Biochemist: What is the target, and where does the binder sit?

Structural biologist: It is a DUF4833 domain-containing protein from Bacteroidota. A nanobody sits against a partly helical stretch and nearby loops, where hydrophobic side chains lie beside basic ones. Nothing here has been made or assayed, so all structures and binding effects are predictions.

Biochemist: The target sequence is: MIKFIFKSVLLLSFGLLSTGLRVAPEDKILFSIGRSKDANEIYYSLNLDKYNRLNAENPIQVYWIKRTRKSKIVPLTWIQQKFAYGIVYLSKSENYAKFRLAAYDKRVFELKKNKNNEFRVFTMSNNVEVEVDRVFIYITGGTFWIPKIPKVELYATLSRTDKKIKETIIP

The starting nanobody is: EVQLVESGGGLVQAGGSLRLSCAASGSTFSTSAVGWYRQAPGKQRVVVASIMPDGSTNYSNSVKGRFTISRDNAKNTVYLQMNSLKPEDTAVYYCWLAPSIFDDYWGQGTQVTVSS

Predicted structure:
Amino acid sequence: MIKFIFKSVLLLSFGLLSTGLRVAPEDKILFSIGRSKDANEIYYSLNLDKYNRLNAENPIQVYWIKRTRKSKIVPLTWIQQKFAYGIVYLSKSENYAKFRLAAYDKRVFELKKNKNNEFRVFTMSNNVEVEVDRVFIYITGGTFWIPKIPKVELYATLSRTDKKIKETIIP
Amino acid sequence: EVQLVESGGGLVQAGGSLRLSCAASGSTFSTSAVGWYRQAPGKQRVVVASIMPDGSTNYSNSVKGRFTISRDNAKNTVYLQMNSLKPEDTAVYYCWLAPSIFDDYWGQGTQVTVSS
Repeated sequence: MIKFIFKSVLLLSFGLLSTGLRVAPEDKILFSIGRSKDANEIYYSLNLDKYNRLNAENPIQVYWIKRTRKSKIVPLTWIQQKFAYGIVYLSKSENYAKFRLAAYDKRVFELKKNKNNEFRVFTMSNNVEVEVDRVFIYITGGTFWIPKIPKVELYATLSRTDKKIKETIIP
Repeated sequence: EVQLVESGGGLVQAGGSLRLSCAASGSTFSTSAVGWYRQAPGKQRVVVASIMPDGSTNYSNSVKGRFTISRDNAKNTVYLQMNSLKPEDTAVYYCWLAPSIFDDYWGQGTQVTVSS
């Protein structure tokens, strides 16, 4: 289901290849973050070397899809990279990464292969390991450094059953 | 809901100066980070200079000592004084404004061309 949606998005973004940034192929998209403020999303994609291994220095690429601007691909600002949507690696190699998101240190994520030998992002949801599909954050105000986020929704898949789940997080 | 309008771009000879201005509409200018990015043909948009809400400034190494960023909160305007311009400074310069670490707004850009 999500696979067909991503194929359509990838076809629509062929015109963006001329800007030096491009939407990753669907099999390289790991997960995304949506926000209550607008339709723009942050995408997290595999960064593979020419031998199809994880780039050991930077296994995951992070970028905007600005849907309010015709799905334009836009890099993170340095503030967003360092303090918001960026990745803080805890460990990394050619076949594994452990990381947290810059804005949230209470949840650890793992980049590793699933049962189908595909790289996925894993985390714990209610003491069960799940594959992350999407995160949605509700932003209602706050200050520059401390936005007010009353809840976060984690959309994930149980890898054994492919069952979709949702966890509501009060941060 | 924030709109940003750049002005002051143009053609200048190497060694010359330009002053860019960016007027913001909307209510959050004084509590936002503001600044300038630039994009040369075929390259990614990169930071030039920024002012944080506490007033601290940051410059890319390529412009330190030549460019000065400033803001006037009463006029909702951010400026970039560009001195000792080089052909490598040729780019579209974009104003940006961030009300928080999660959000950004961008102007349409103003062309700066530095001839040798």

Numbering is sequential along each chain, with no antibody scheme. What holds them together?

Structural biologist: Mostly CDR3. Binder I101 and F102 nestle among target A84, Y85, F144, W145 and P147. Binder D103 forms salt bridges with target R35 and K37, and D104 with K66.

Biochemist: The first round makes S32N and D104I. What happens?

Structural biologist: A predicted gain, and this becomes the parent sequence. In CDR3, position 104 trades its salt bridge to target K66 and hydrogen bond to Q80 for packing against W64. The pose shifts, bringing framework Y37 onto target V74 and P75. Residue 32, in CDR1, has no lasting contact either way. The new hydrophobic packing may explain the gain, though the substitutions aren't separated.

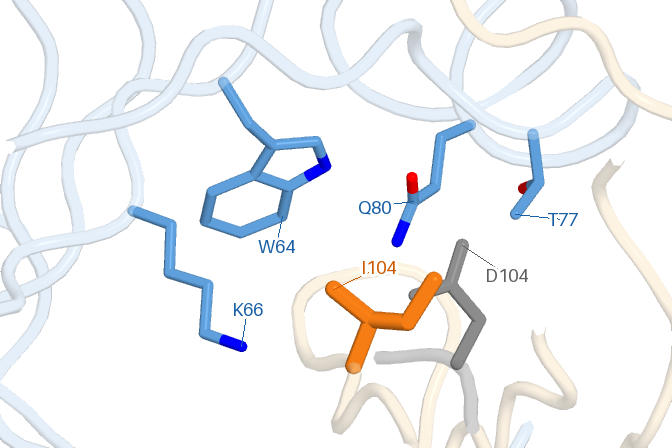
D104I beside target W64, K66, T77 and Q80, with the old side chain gray, the new one orange and the target blue. Dashes in these pictures mark polar contacts in a single prediction; the text counts only contacts that most of the models share.

Biochemist: What about S56R with I104A?

Structural biologist: The model makes that much less likely to bind. Residue 56, in CDR2, stays off the target. A104 forms a backbone hydrogen bond to target K66 but gives up W64, probably being too short, and binder Y37 leaves V74 and P75 as the pose moves.

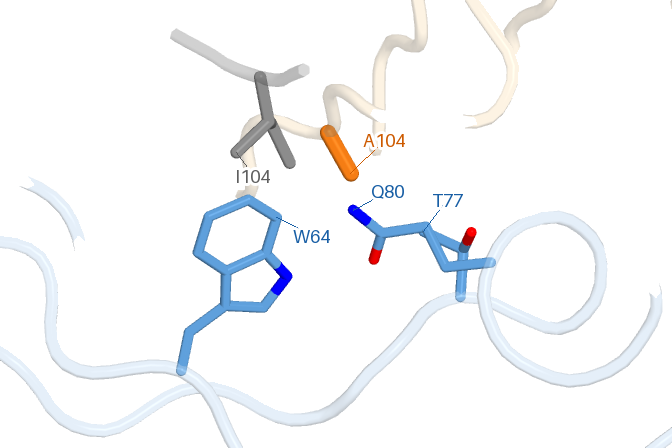
I104A near target W64, T77 and Q80.

Biochemist: And M52F with I104S?

Structural biologist: A large predicted loss. In CDR2, F52 touches the same target residues as the methionine: I79, F144 and W145. S104 hydrogen-bonds to target K66 and Q80, but the W64 packing and binder Y37's hold on V74 and P75 go again. Polar bonds seem a poor replacement here, although F52 may share the blame.

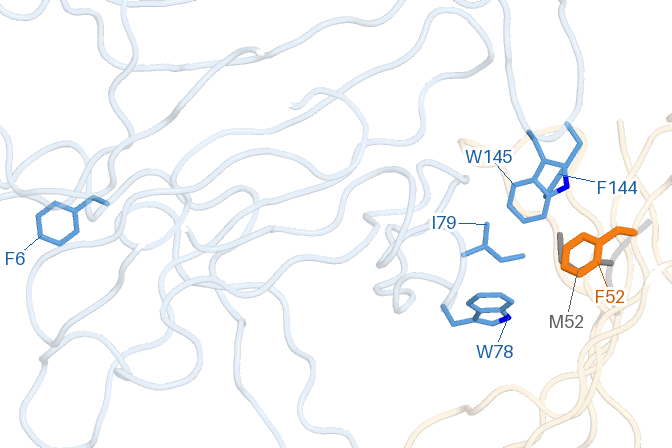
M52F among target W78, I79, F144 and W145.

Biochemist: How do A33S and S100F fare?

Structural biologist: Binding becomes far less likely, by the model. In the parent, A33 of CDR1 and S100 of CDR3 both rest on target F144. The variant cannot be placed reliably, so crowding by the added ring is only a guess.

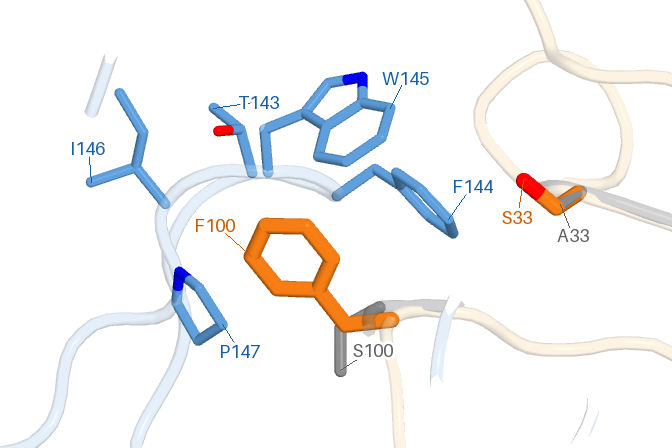
S100F and A33S overlaid on the parent's pose, near target T143, F144, W145 and P147.

Biochemist: Next, A33L with N58L?

Structural biologist: The predicted loss is large. Binder A33 lies against target F144, and N58, in CDR2, against W78. Leucine might seem a natural partner for aromatic rings, yet no dependable pose emerges. Its shape may not fit at one or both positions.

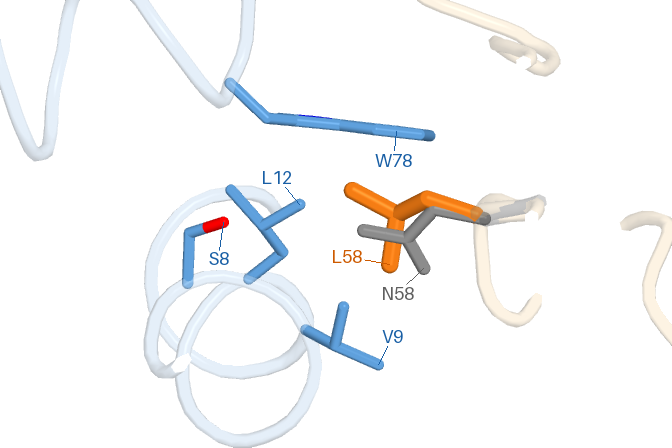
N58L overlaid on the parent's pose, near target W78.

Biochemist: What does T31G do alone?

Structural biologist: It is much less likely to bind, by the model. T31, in CDR1, only grazes target F144, and glycine has no lasting contact. The pose shifts, taking binder V47 and N58 off target W78 and S100 off F144. So light a contact hardly explains this; glycine may loosen the loop.

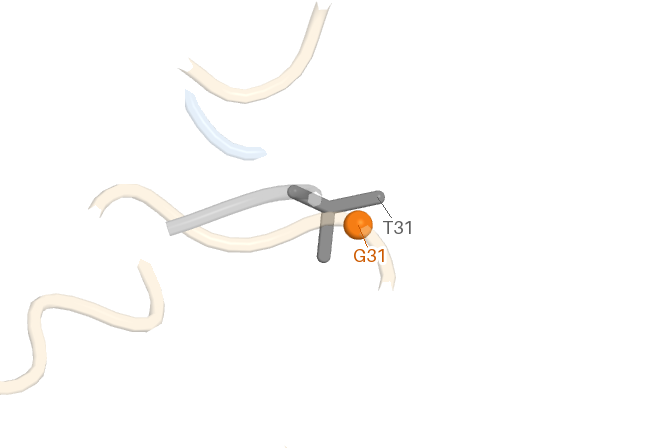
T31G, with no target residue close enough to draw.

Biochemist: And S100N?

Structural biologist: That gives a predicted gain and is carried forward. The asparagine keeps serine's contact with target F144 and also reaches P147, while binder F102 picks up target I137. A slightly longer polar side chain appears to fill this space better.

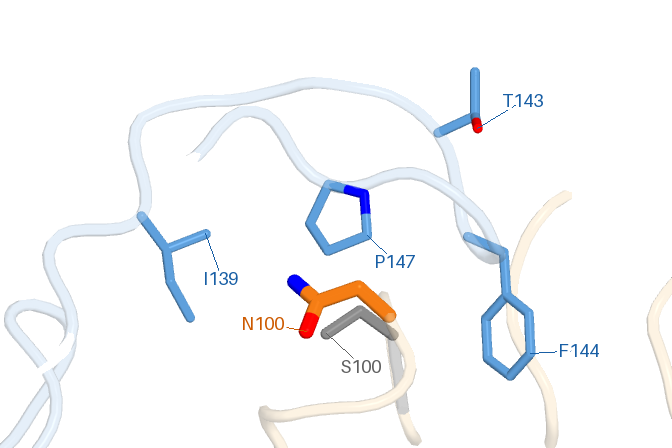
S100N beside target I139, T143, F144 and P147.

Biochemist: What follows from I104H?

Structural biologist: A large predicted loss, with no trustworthy pose. Isoleucine sits against target W64, and a flat, more polar histidine presumably cannot fill in. As a lone substitution, this shows that position 104 itself matters.

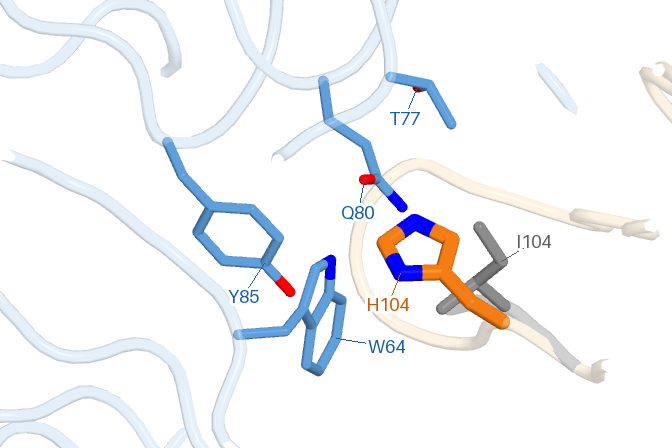
I104H overlaid on the parent's pose, near target W64, T77, Q80 and Y85.

Biochemist: How about Y59H?

Structural biologist: Predicted binding is essentially unchanged, and the parent sequence stays. Either ring at this CDR2 position just brushes target W78. Binder S50 loses its contact with W78, at no evident cost.

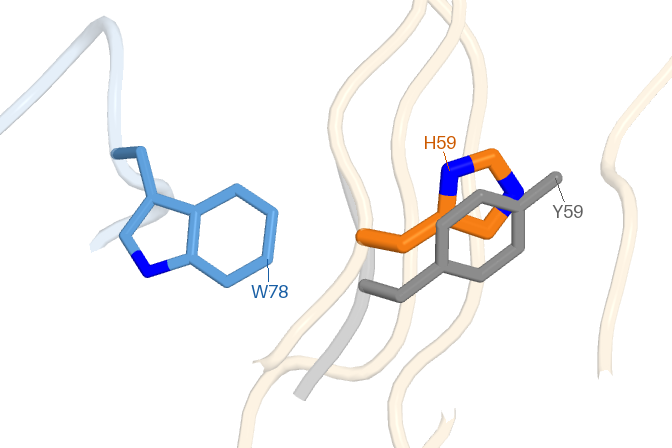
Y59H near target W78.

Biochemist: Now N100L with D103W?

Structural biologist: By the model, the pair is far less likely to bind. The parent's N100 lies on target F144 and P147, while D103 pairs with R35 and rests on K37. Tryptophan removes that charge and adds bulk, a plausible cause, but without a reliable pose I cannot clear the leucine.

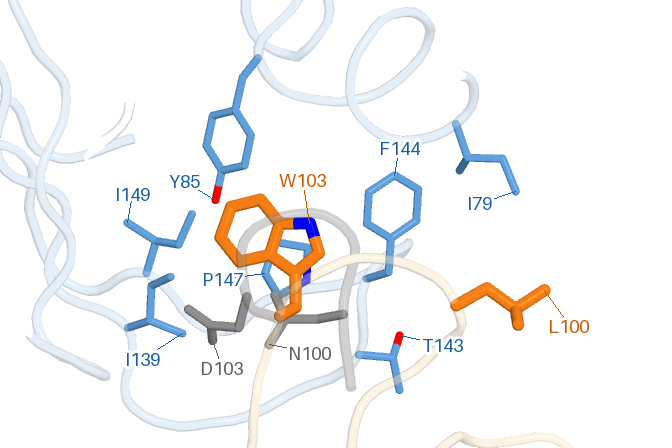
D103W and N100L, shown with target Y85, I139, F144 and P147.

Biochemist: What of N58H and N100F?

Structural biologist: They bring a large predicted loss. The asparagines touch target W78 and the F144/P147 patch respectively, and the variant finds no convincing placement. Both rounds with phenylalanine at 100 suggest limited room, though each includes another substitution.

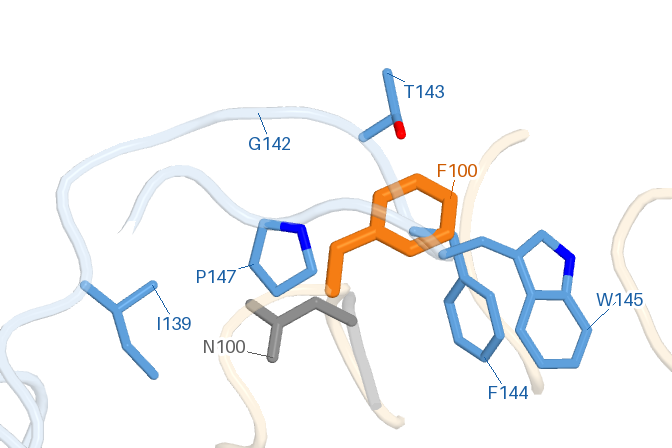
N100F overlaid on the parent's pose, near target T143, F144, W145 and P147.

Biochemist: And P99L with D103W?

Structural biologist: Binding is much less likely in the model, and the pose is uncertain. P99 scarcely meets target F144, but may hold CDR3 in shape. Tryptophan at 103 again cannot form the salt bridge to target R35. Either could be responsible.

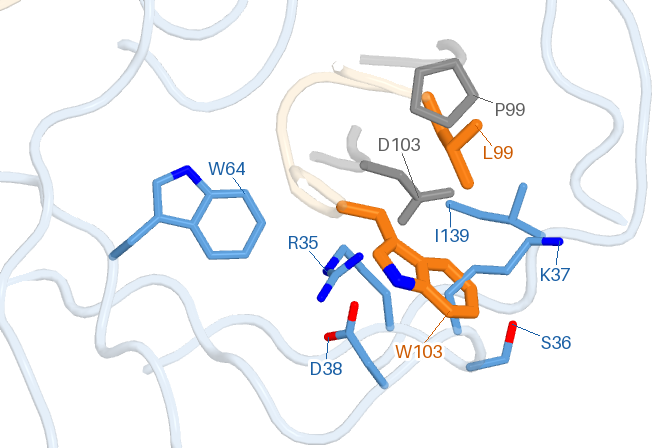
D103W and P99L overlaid on the parent's pose, near target R35, K37, D38 and W64.

Biochemist: What happens with N58Q and D103S?

Structural biologist: The result is a large predicted loss. In a shifted pose, Q58 no longer holds target W78, and S103 leaves R35 and K37. Serine is small, so bulk alone cannot explain the losses involving 103. The missing charge is common to them all.

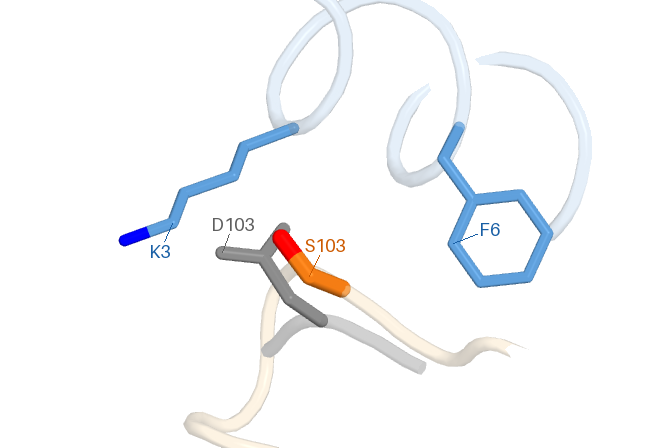
D103S with the parent overlaid on the new pose, near target K3 and F6.

Biochemist: And D103S with I104V?

Structural biologist: That is far less likely to bind, by the model, which settles on no firm pose. Serine removes the charge facing target R35, and valine shortens the side chain facing W64. Valine may be tolerable alone, but this round cannot tell us.

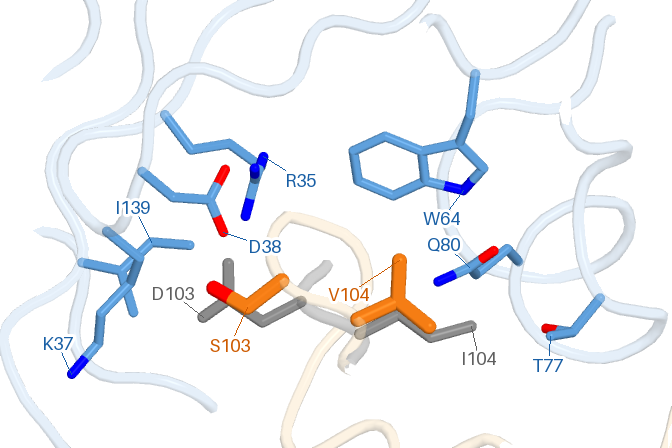
I104V and D103S overlaid on the parent's pose, near target R35, K37 and W64.

Biochemist: What do A33D and V34M give?

Structural biologist: A predicted gain, and both are kept. D33 retains alanine's contact with target F144 and adds I79, while residue 34 stays away from the target. Binder Y105 now packs and hydrogen-bonds with target K37, and M52 leaves F144. Aspartate is an unexpected partner for hydrophobic residues, so its reach, or methionine's effect on CDR1, may matter more than its charge.

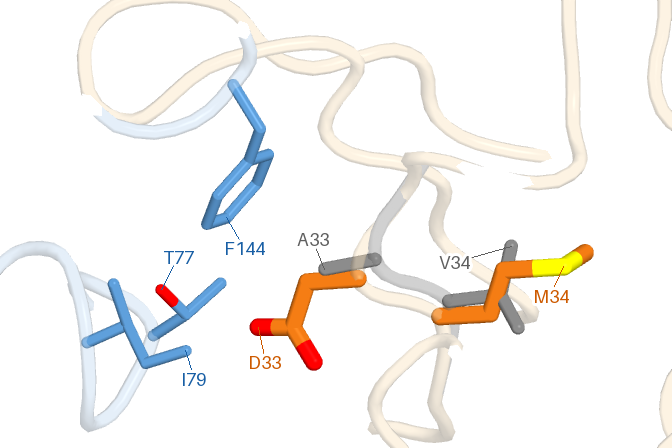
A33D and V34M near target T77, I79 and F144.

Biochemist: Which design is best overall?

Structural biologist: The one carrying S32N, A33D, V34M, S100N and D104I. It shows a large predicted gain over the start, with a confidently modelled interface.

Its sequence is: EVQLVESGGGLVQAGGSLRLSCAASGSTFSTNDMGWYRQAPGKQRVVVASIMPDGSTNYSNSVKGRFTISRDNAKNTVYLQMNSLKPEDTAVYYCWLAPNIFDIYWGQGTQVTVSS

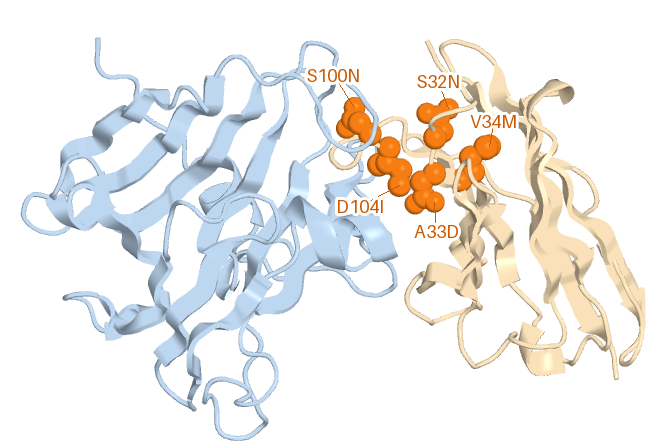
The final complex, with the target pale blue, the binder pale orange and the side chains that differ from the start as orange spheres.

Biochemist: So what does this target want from a binder?

Structural biologist: The predictions favor a CDR3 with a hydrophobic tip, I101 and F102, set among target A84, Y85, F144, W145 and P147, though neither position is varied here. Around it they favor asparagine at 100 against F144 and P147, aspartate at 103 facing R35, and isoleucine at 104 against W64. Binder Y105 meets target K37, while framework Y37 and W106 pack on V74. Binder N58 sits on target W78, and D33, introduced with M34, on I79 and F144.

The predictions argue most directly against glycine at 31 and histidine at 104. On paired substitutions only, they also disfavor large hydrophobic residues at 100, losing the acid at 103, shrinking 104 and replacing N58.